# Nanobody design at a loop tryptophan of a YdhG-like protein

A tryptophan set in a loop, with lysines nearby, marked the binding site on this target, a YdhG-like domain-containing protein from Bacteroidota. All structures and outcomes here were predicted by a model, and none was measured.

Target sequence: MKTETEKVNEFMQKFNHPLQEEMDAVREIIMKANASIGEHIKWGMPSFFYKNDMATFAPKAKKYVQIVFHKGVLLDDGSGLLEGDHPERRDAKFHNMEDVKAKQSNLGKVVNNWVKIMNQ

Starting nanobody, numbered sequentially along the chain: QVQLVESGGGPVEAGGSLRLSCAASGRTFSIDAMAWFRQAPGKEREFLSVLSYGLDFTSIADSVKGRFTMSRDPAKITVYLQMNGLKPEDTAVYYCAAETSTRHSTPSDWEGYLDWGQGTQVTVSS

Backbone model:
Amino acid sequence: MKTETEKVNEFMQKFNHPLQEEMDAVREIIMKANASIGEHIKWGMPSFFYKNDMATFAPKAKKYVQIVFHKGVLLDDGSGLLEGDHPERRDAKFHNMEDVKAKQSNLGKVVNNWVKIMNQ
Amino acid sequence: QVQLVESGGGPVEAGGSLRLSCAASGRTFSIDAMAWFRQAPGKEREFLSVLSYGLDFTSIADSVKGRFTMSRDPAKITVYLQMNGLKPEDTAVYYCAAETSTRHSTPSDWEGYLDWGQGTQVTVSS
Repeated sequence: MKTETEKVNEFMQKFNHPLQEEMDAVREIIMKANASIGEHIKWGMPSFFYKNDMATFAPKAKKYVQIVFHKGVLLDDGSGLLEGDHPERRDAKFHNMEDVKAKQSNLGKVVNNWVKIMNQ
Repeated sequence: QVQLVESGGGPVEAGGSLRLSCAASGRTFSIDAMAWFRQAPGKEREFLSVLSYGLDFTSIADSVKGRFTMSRDPAKITVYLQMNGLKPEDTAVYYCAAETSTRHSTPSDWEGYLDWGQGTQVTVSS
């Protein structure tokens, strides 16, 4: 029986996104930001959770890595990382490895803020 | 709270087609995904398809891949299930479900959905 992380590993090895290395880096940043974060496959894509699902990679964009924060409105800190005006959802986008590195600190803060909110 | 109403069911001959609709109302901005399930007499609910609004992405069960296609209305929270090449084995009540919580759950697990329509009967004659 495969673990959820083994299932995500297999997905990431096969997905072959134009920016796969950036996608792998974003996954690593999220998982390392807080030890309580789990991962699984949801809606056919890698998804990250603590108590509730937090964020899921979206597959359509090819010129950037896109990840959807399902309740991103609760996490928006004004840094520019989270984009969009949906009542609840927000997107984060990463155009290349330099962009991933530039956004790494803020991404980690968003992840830790999710854990804080879920513990309230 | 959301309300879901399925329509488009009915009798159809084997090999035929039907298009089901599920219209959502109420707090529809809170809907993360909508799914189709079906239930034949004496069986558990079987997952067919799910559409994630945030990802704008659809997943479909292997058992109906190639025959069933899920889509959505561009302007309102309404999803469709196009069913082609229908077989007597497709006879069931078809249900629409909505995920309005991001609880850690699997989209194919019917027990993880809290908002359901009343269902629409599809009967495929041989």

The tryptophan, the target's W43, initially met the binder's A33 in CDR1, V50, S52, L55 and F57 in CDR2, and P107 in CDR3. The binder's D56 and E99 formed salt bridges with the target's K60 and K42, respectively. Each mutant was made from the best design so far and judged against it.

## CDR2 and CDR3 around the target's W43

S52->M, D56->E and R103->L together likely disfavored complex formation strongly. The binder's S52 had rested on the target's W43, D56 had paired with K60, and the R103 backbone had hydrogen-bonded to K42. The mutant could not be placed reliably, so the cause remained unclear.

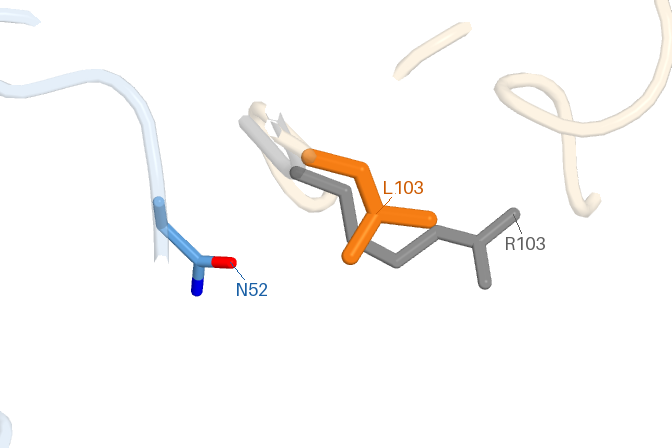
R103->L near the target's N52, with the old side chain gray, the new one orange and the target blue. The close-ups each come from a single predicted structure, whose polar contacts are dashed; the text follows the consensus of the predictions, so the two can differ.

The S52->N, G54->A mutant showed improved predicted binding and was carried forward. The binder's N52 still lay against the target's W43, and the new methyl of A54 reached R89. CDR3 gained backbone hydrogen bonds to the target's K42, N52 and K71, which may have outweighed I31's lost bond to R89 and L55's lost packing with M45 and P59.

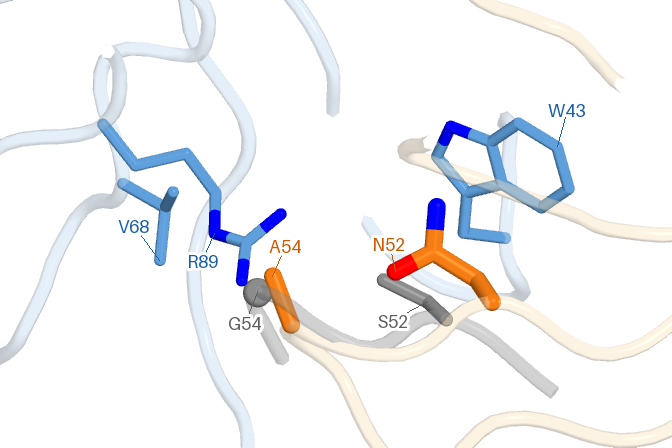
G54->A and S52->N with the target's W43, V68 and R89.

E99->L, T102->N and H104->K, all in CDR3, were likely a major setback. Leucine could not keep E99's salt bridge to the target's K42. N102 retained the backbone bond to the target's D53 but lost its other contacts there, while K104 kept F49 and lost H40. Trading an acid for a hydrocarbon and adding a lysine plausibly suited this lysine-rich surface poorly.

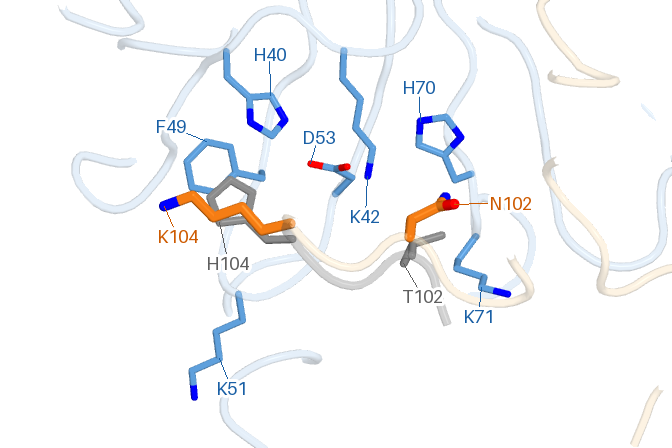
T102->N and H104->K among the target's H40, F49, D53 and H70.

## The target's P87 loop and F49 patch

Carrying F29->S, A54->G and T58->G, the modelled complex appeared more stable, and this mutant became the best design so far. The small S29 kept the target's P87 but let go of E88, G54 withdrew from R89, and G58 only grazed W43. The binder's D56 gained a backbone bond to the target's K60, and F57 moved from W43 to lie against G44, M45 and P59. CDR2 may have settled better, although the binder's D32 lost a salt bridge to R89 and neared the like-charged E88.

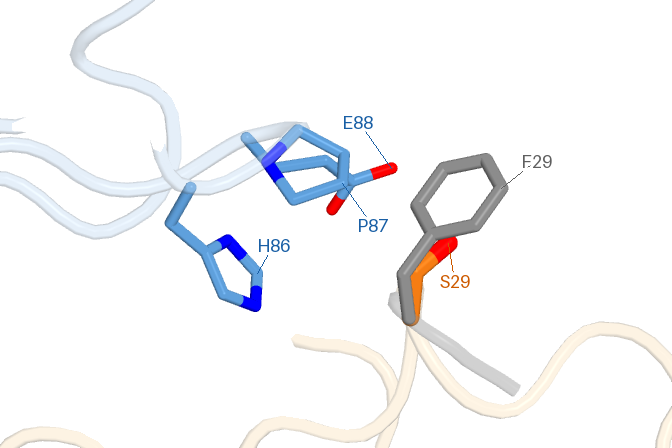
F29->S beside the target's H86, P87 and E88.

With G54->A and H104->P, the binder was expected to bind far worse. A54 restored contact with the target's R89. Proline, which has no backbone NH, kept the target's F49 but lost the histidine's contact with H40 and its backbone bond to K51. Either substitution could have been responsible.

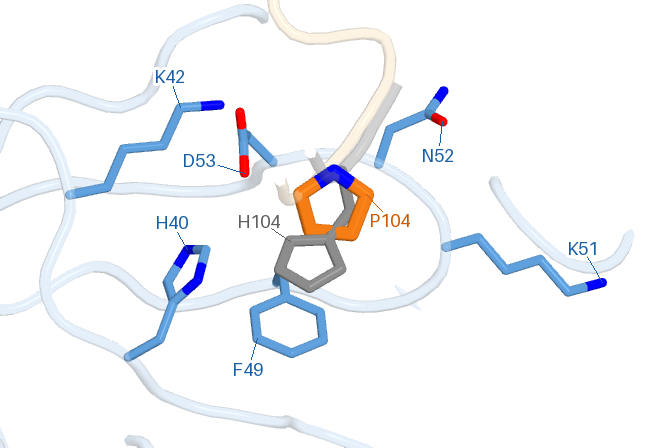
H104->P near the target's H40, F49 and K51.

## CDR1 and CDR2 along the target's tryptophan loop

The predicted affinity of the S30->H, A33->F, N52->V mutant came out far behind. The binder's S30 had only brushed the target's E88, whereas A33 and N52 had both rested on W43. No dependable pose emerged. A phenyl ring in place of a methyl may have crowded the tryptophan, but that was only an inference.

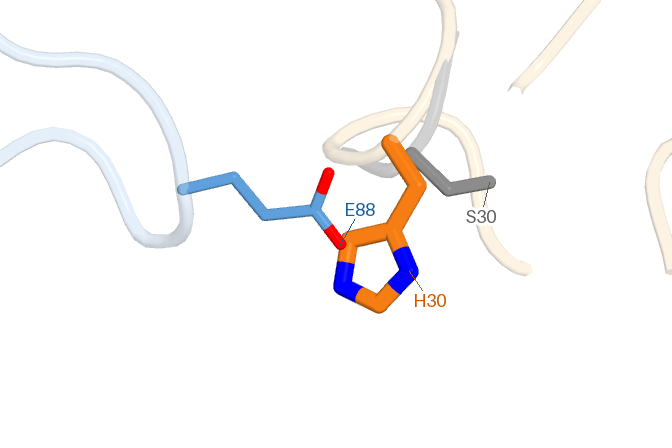
S30->H near the target's E88, with the mutant overlaid on the earlier design's pose.

Y53->N, F57->L and S101->Q likely disfavored complex formation by a wide margin. Binder positions 53 and 101 were marginal contacts before and after. L57 kept the target's M45 and P59 but lost G44, suggesting that a flat ring covered this stretch better than a branched side chain.

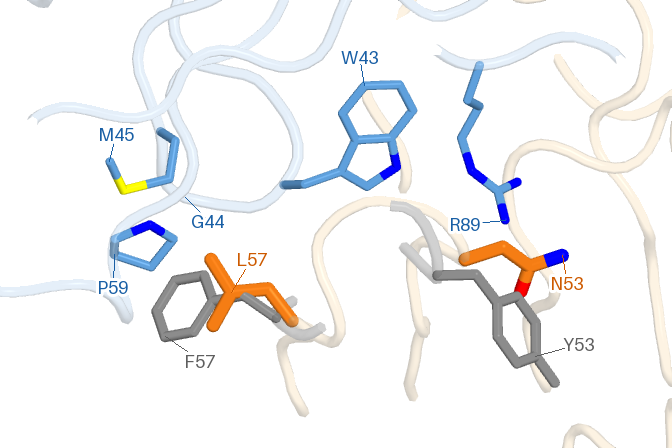
F57->L and Y53->N with the target's W43, G44, M45, P59 and R89.

The S29->G, N52->S, R103->K mutant showed reduced predicted binding. Without a side chain, binder position 29 lost its hold on the target's P87. S52 still met W43, and K103, like the arginine, only skimmed the target. The lost P87 contact was the clearest change, though the return to serine at 52 may also have mattered.

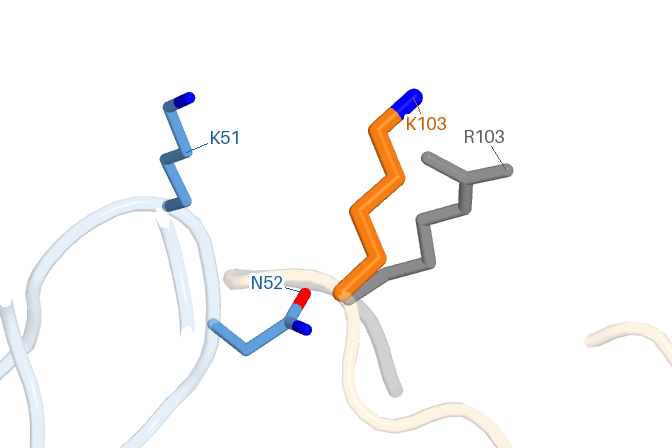
R103->K near the target's K51 and N52.

S30->T, F57->Q and R103->K were likely a setback. Binder positions 30 and 103 stayed peripheral, while the polar Q57 kept only the target's P59, giving up G44 and M45. The binder's A33 also slipped off W43, and H104 lost its bond to K51. This again pointed to a preference for phenylalanine at 57.

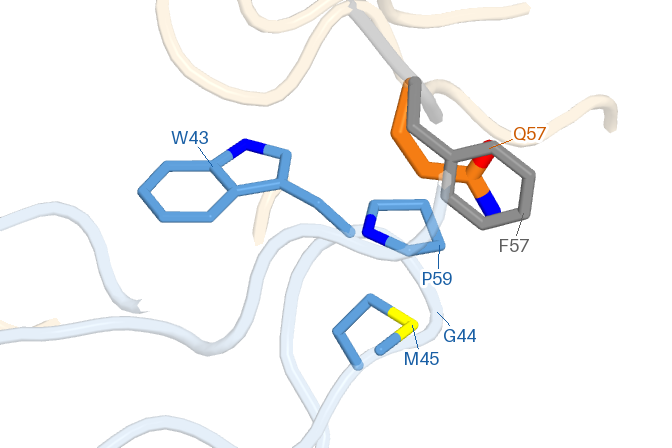
F57->Q beside the target's W43, G44, M45 and P59.

## The target's W43, D53 and H70

Carrying G54->A and T102->L, the modelled complex appeared less stable. A54 pressed against the target's V68 and R89. The binder's T102 had by then retreated to a faint touch on the target's N52, whereas leucine reached W43, D53, H70 and K71 and bonded backbone to backbone with D53. These added contacts did not explain the decline, though A54 had now featured in both this and the earlier H104->P mutant.

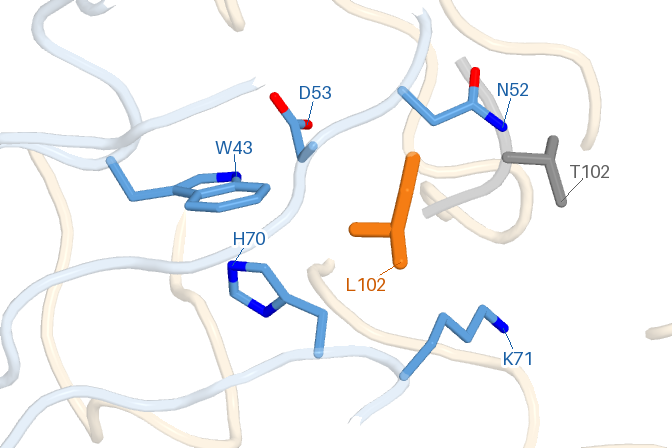
T102->L among the target's W43, N52, D53, H70 and K71.

With Y53->E, D56->Q and S105->W, the binder was expected to bind much worse. The binder's Y53 had been peripheral, but D56 had held the target's K60 and the S105 backbone had bonded to K42. The model found no trustworthy pose. Neutral glutamine could not form a salt bridge, and tryptophan may have been too bulky at 105.

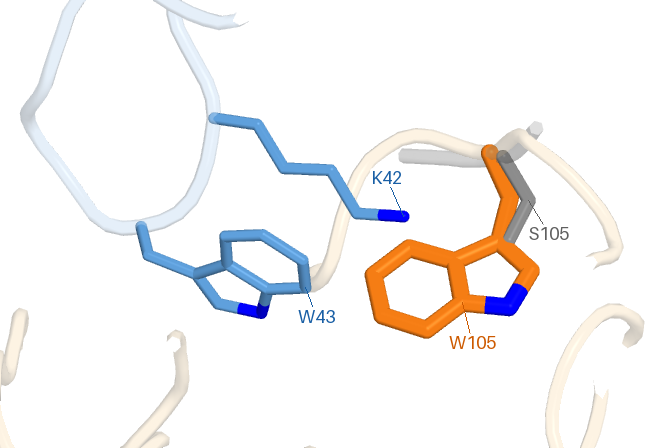
S105->W near the target's K42 and W43, with the mutant overlaid on the earlier design's pose.

The predicted affinity of the A33->G, V50->L mutant fell well behind. Both binder positions had touched the target's W43. The longer L50 still did, but G33 made no lasting contact, and H104 lost its backbone bond to K51. Together with the A33->F mutant, this suggested a close fit around the tryptophan, although neither tested position 33 alone.

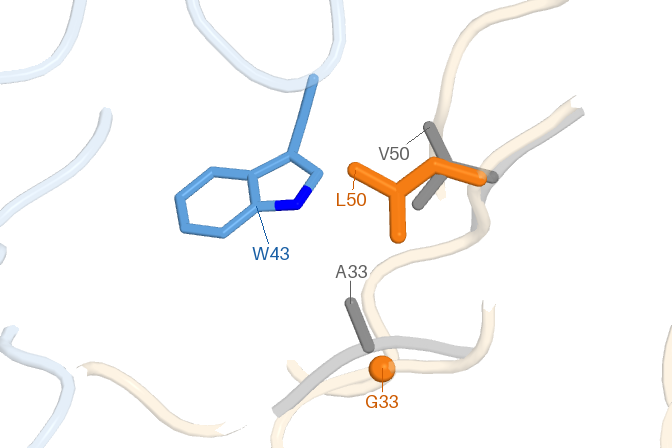
V50->L and A33->G around the target's W43.

T102->L, H104->P and L114->D likely favored complex formation, and all were carried forward. L102 again reached the target's W43, D53, H70 and K71, with the backbone bond to D53. P104 gave up H40 and the bond to K51, but nestled against F49 and K51 and may have stiffened CDR3. Binder position 114 made no steady contact as either residue, so any effect was presumably indirect.

The substitutions at 102 and 104 had each fared poorly alongside G54->A, which cast suspicion on that alanine. However, A54 had been part of an earlier gain, and cooperation between L102 and P104 or help from D114 remained possible.

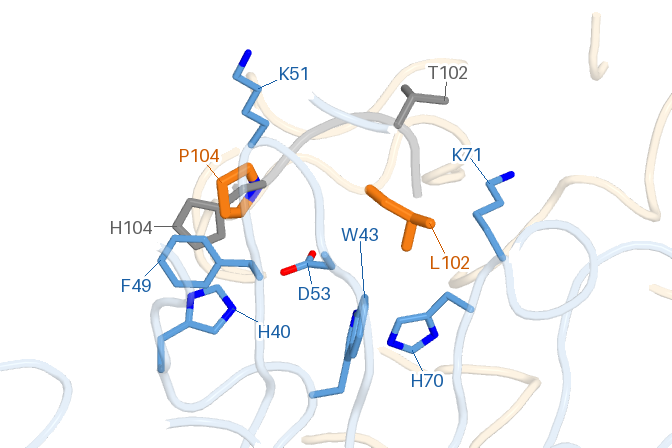
T102->L and H104->P against the target's W43, F49, K51, D53, H70 and K71.

The G54->S, S101->Y, L102->N mutant showed sharply reduced predicted binding. S54 contacted the target's V68 and R89, much as alanine had, and Y101 stayed marginal despite its size. N102 kept the backbone bond to D53 but none of the leucine's packing, and the binder's P107 lost W43. A small polar amide seemed a poor replacement for leucine there.

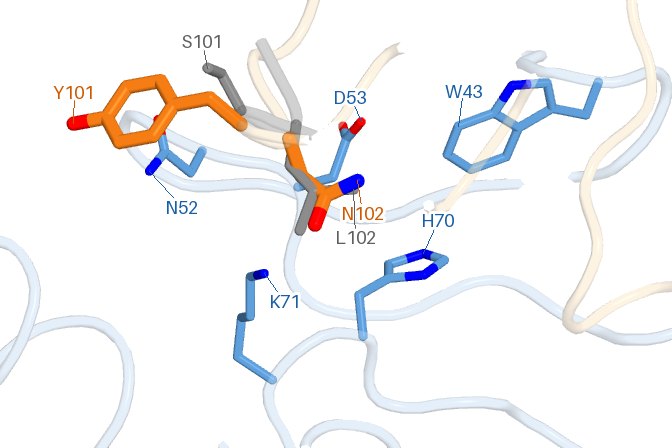
L102->N and S101->Y near the target's W43, N52, D53, H70 and K71.

S101->L, L102->A and S105->N were likely a setback. L101 hardly met the target, and N105 preserved the backbone bond to its K42. A102 held the bond to D53 but lost the packing against W43, D53, H70 and K71, and a new bond from the binder's T100 to K71 evidently did not compensate. This suggested that leucine's bulk mattered beyond its backbone bond.

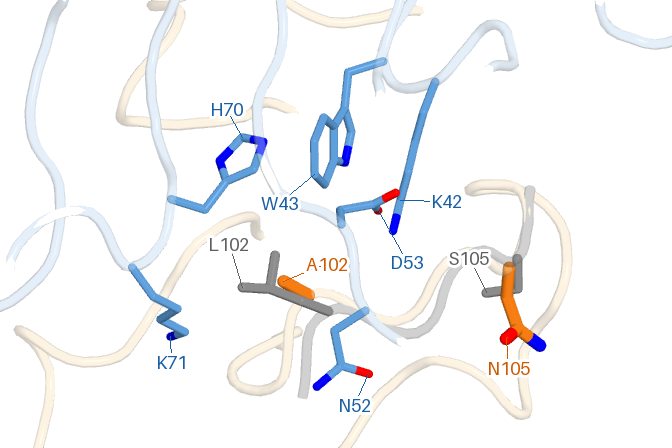
L102->A and S105->N with the target's K42, W43, D53, H70 and K71.

## The whole interface

The best design overall was the T102->L, H104->P, L114->D mutant, which also carried F29->S, S52->N and T58->G. It was predicted to bind far better than the starting nanobody, with a confidently modelled interface.

Final sequence: QVQLVESGGGPVEAGGSLRLSCAASGRTSSIDAMAWFRQAPGKEREFLSVLNYGLDFGSIADSVKGRFTMSRDPAKITVYLQMNGLKPEDTAVYYCAAETSLRPSTPSDWEGYDDWGQGTQVTVSS

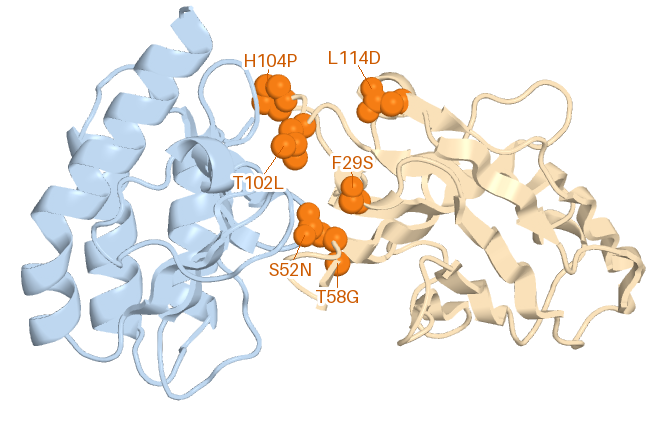
The final complex, with the target pale blue, the binder pale orange and side chains that differ from the start as orange spheres.

## What the target wants

The predictions favored a snug enclosure of the target's W43, made by the binder's small A33, compact V50 and N52, and nonpolar L55, L102 and P107. They favored an aromatic ring at binder position 57, against the target's G44, M45 and P59, and leucine at 102, reaching D53, H70 and K71. Acids at 56 and 99 suited the target's K60 and K42, with the CDR3 backbone also bonding to K42 and D53. Serine at 29 sufficed against the target's P87, and proline at 104 suited F49 and K51 in the final combination.

The predictions argued against removing those acids, resizing position 33, or putting a shorter or polar side chain in place of F57 or L102. Glycine was the safer choice at 54 in the later designs, and larger residues at 101 gained no contact. Since every mutant combined substitutions, each of these preferences remained an inference.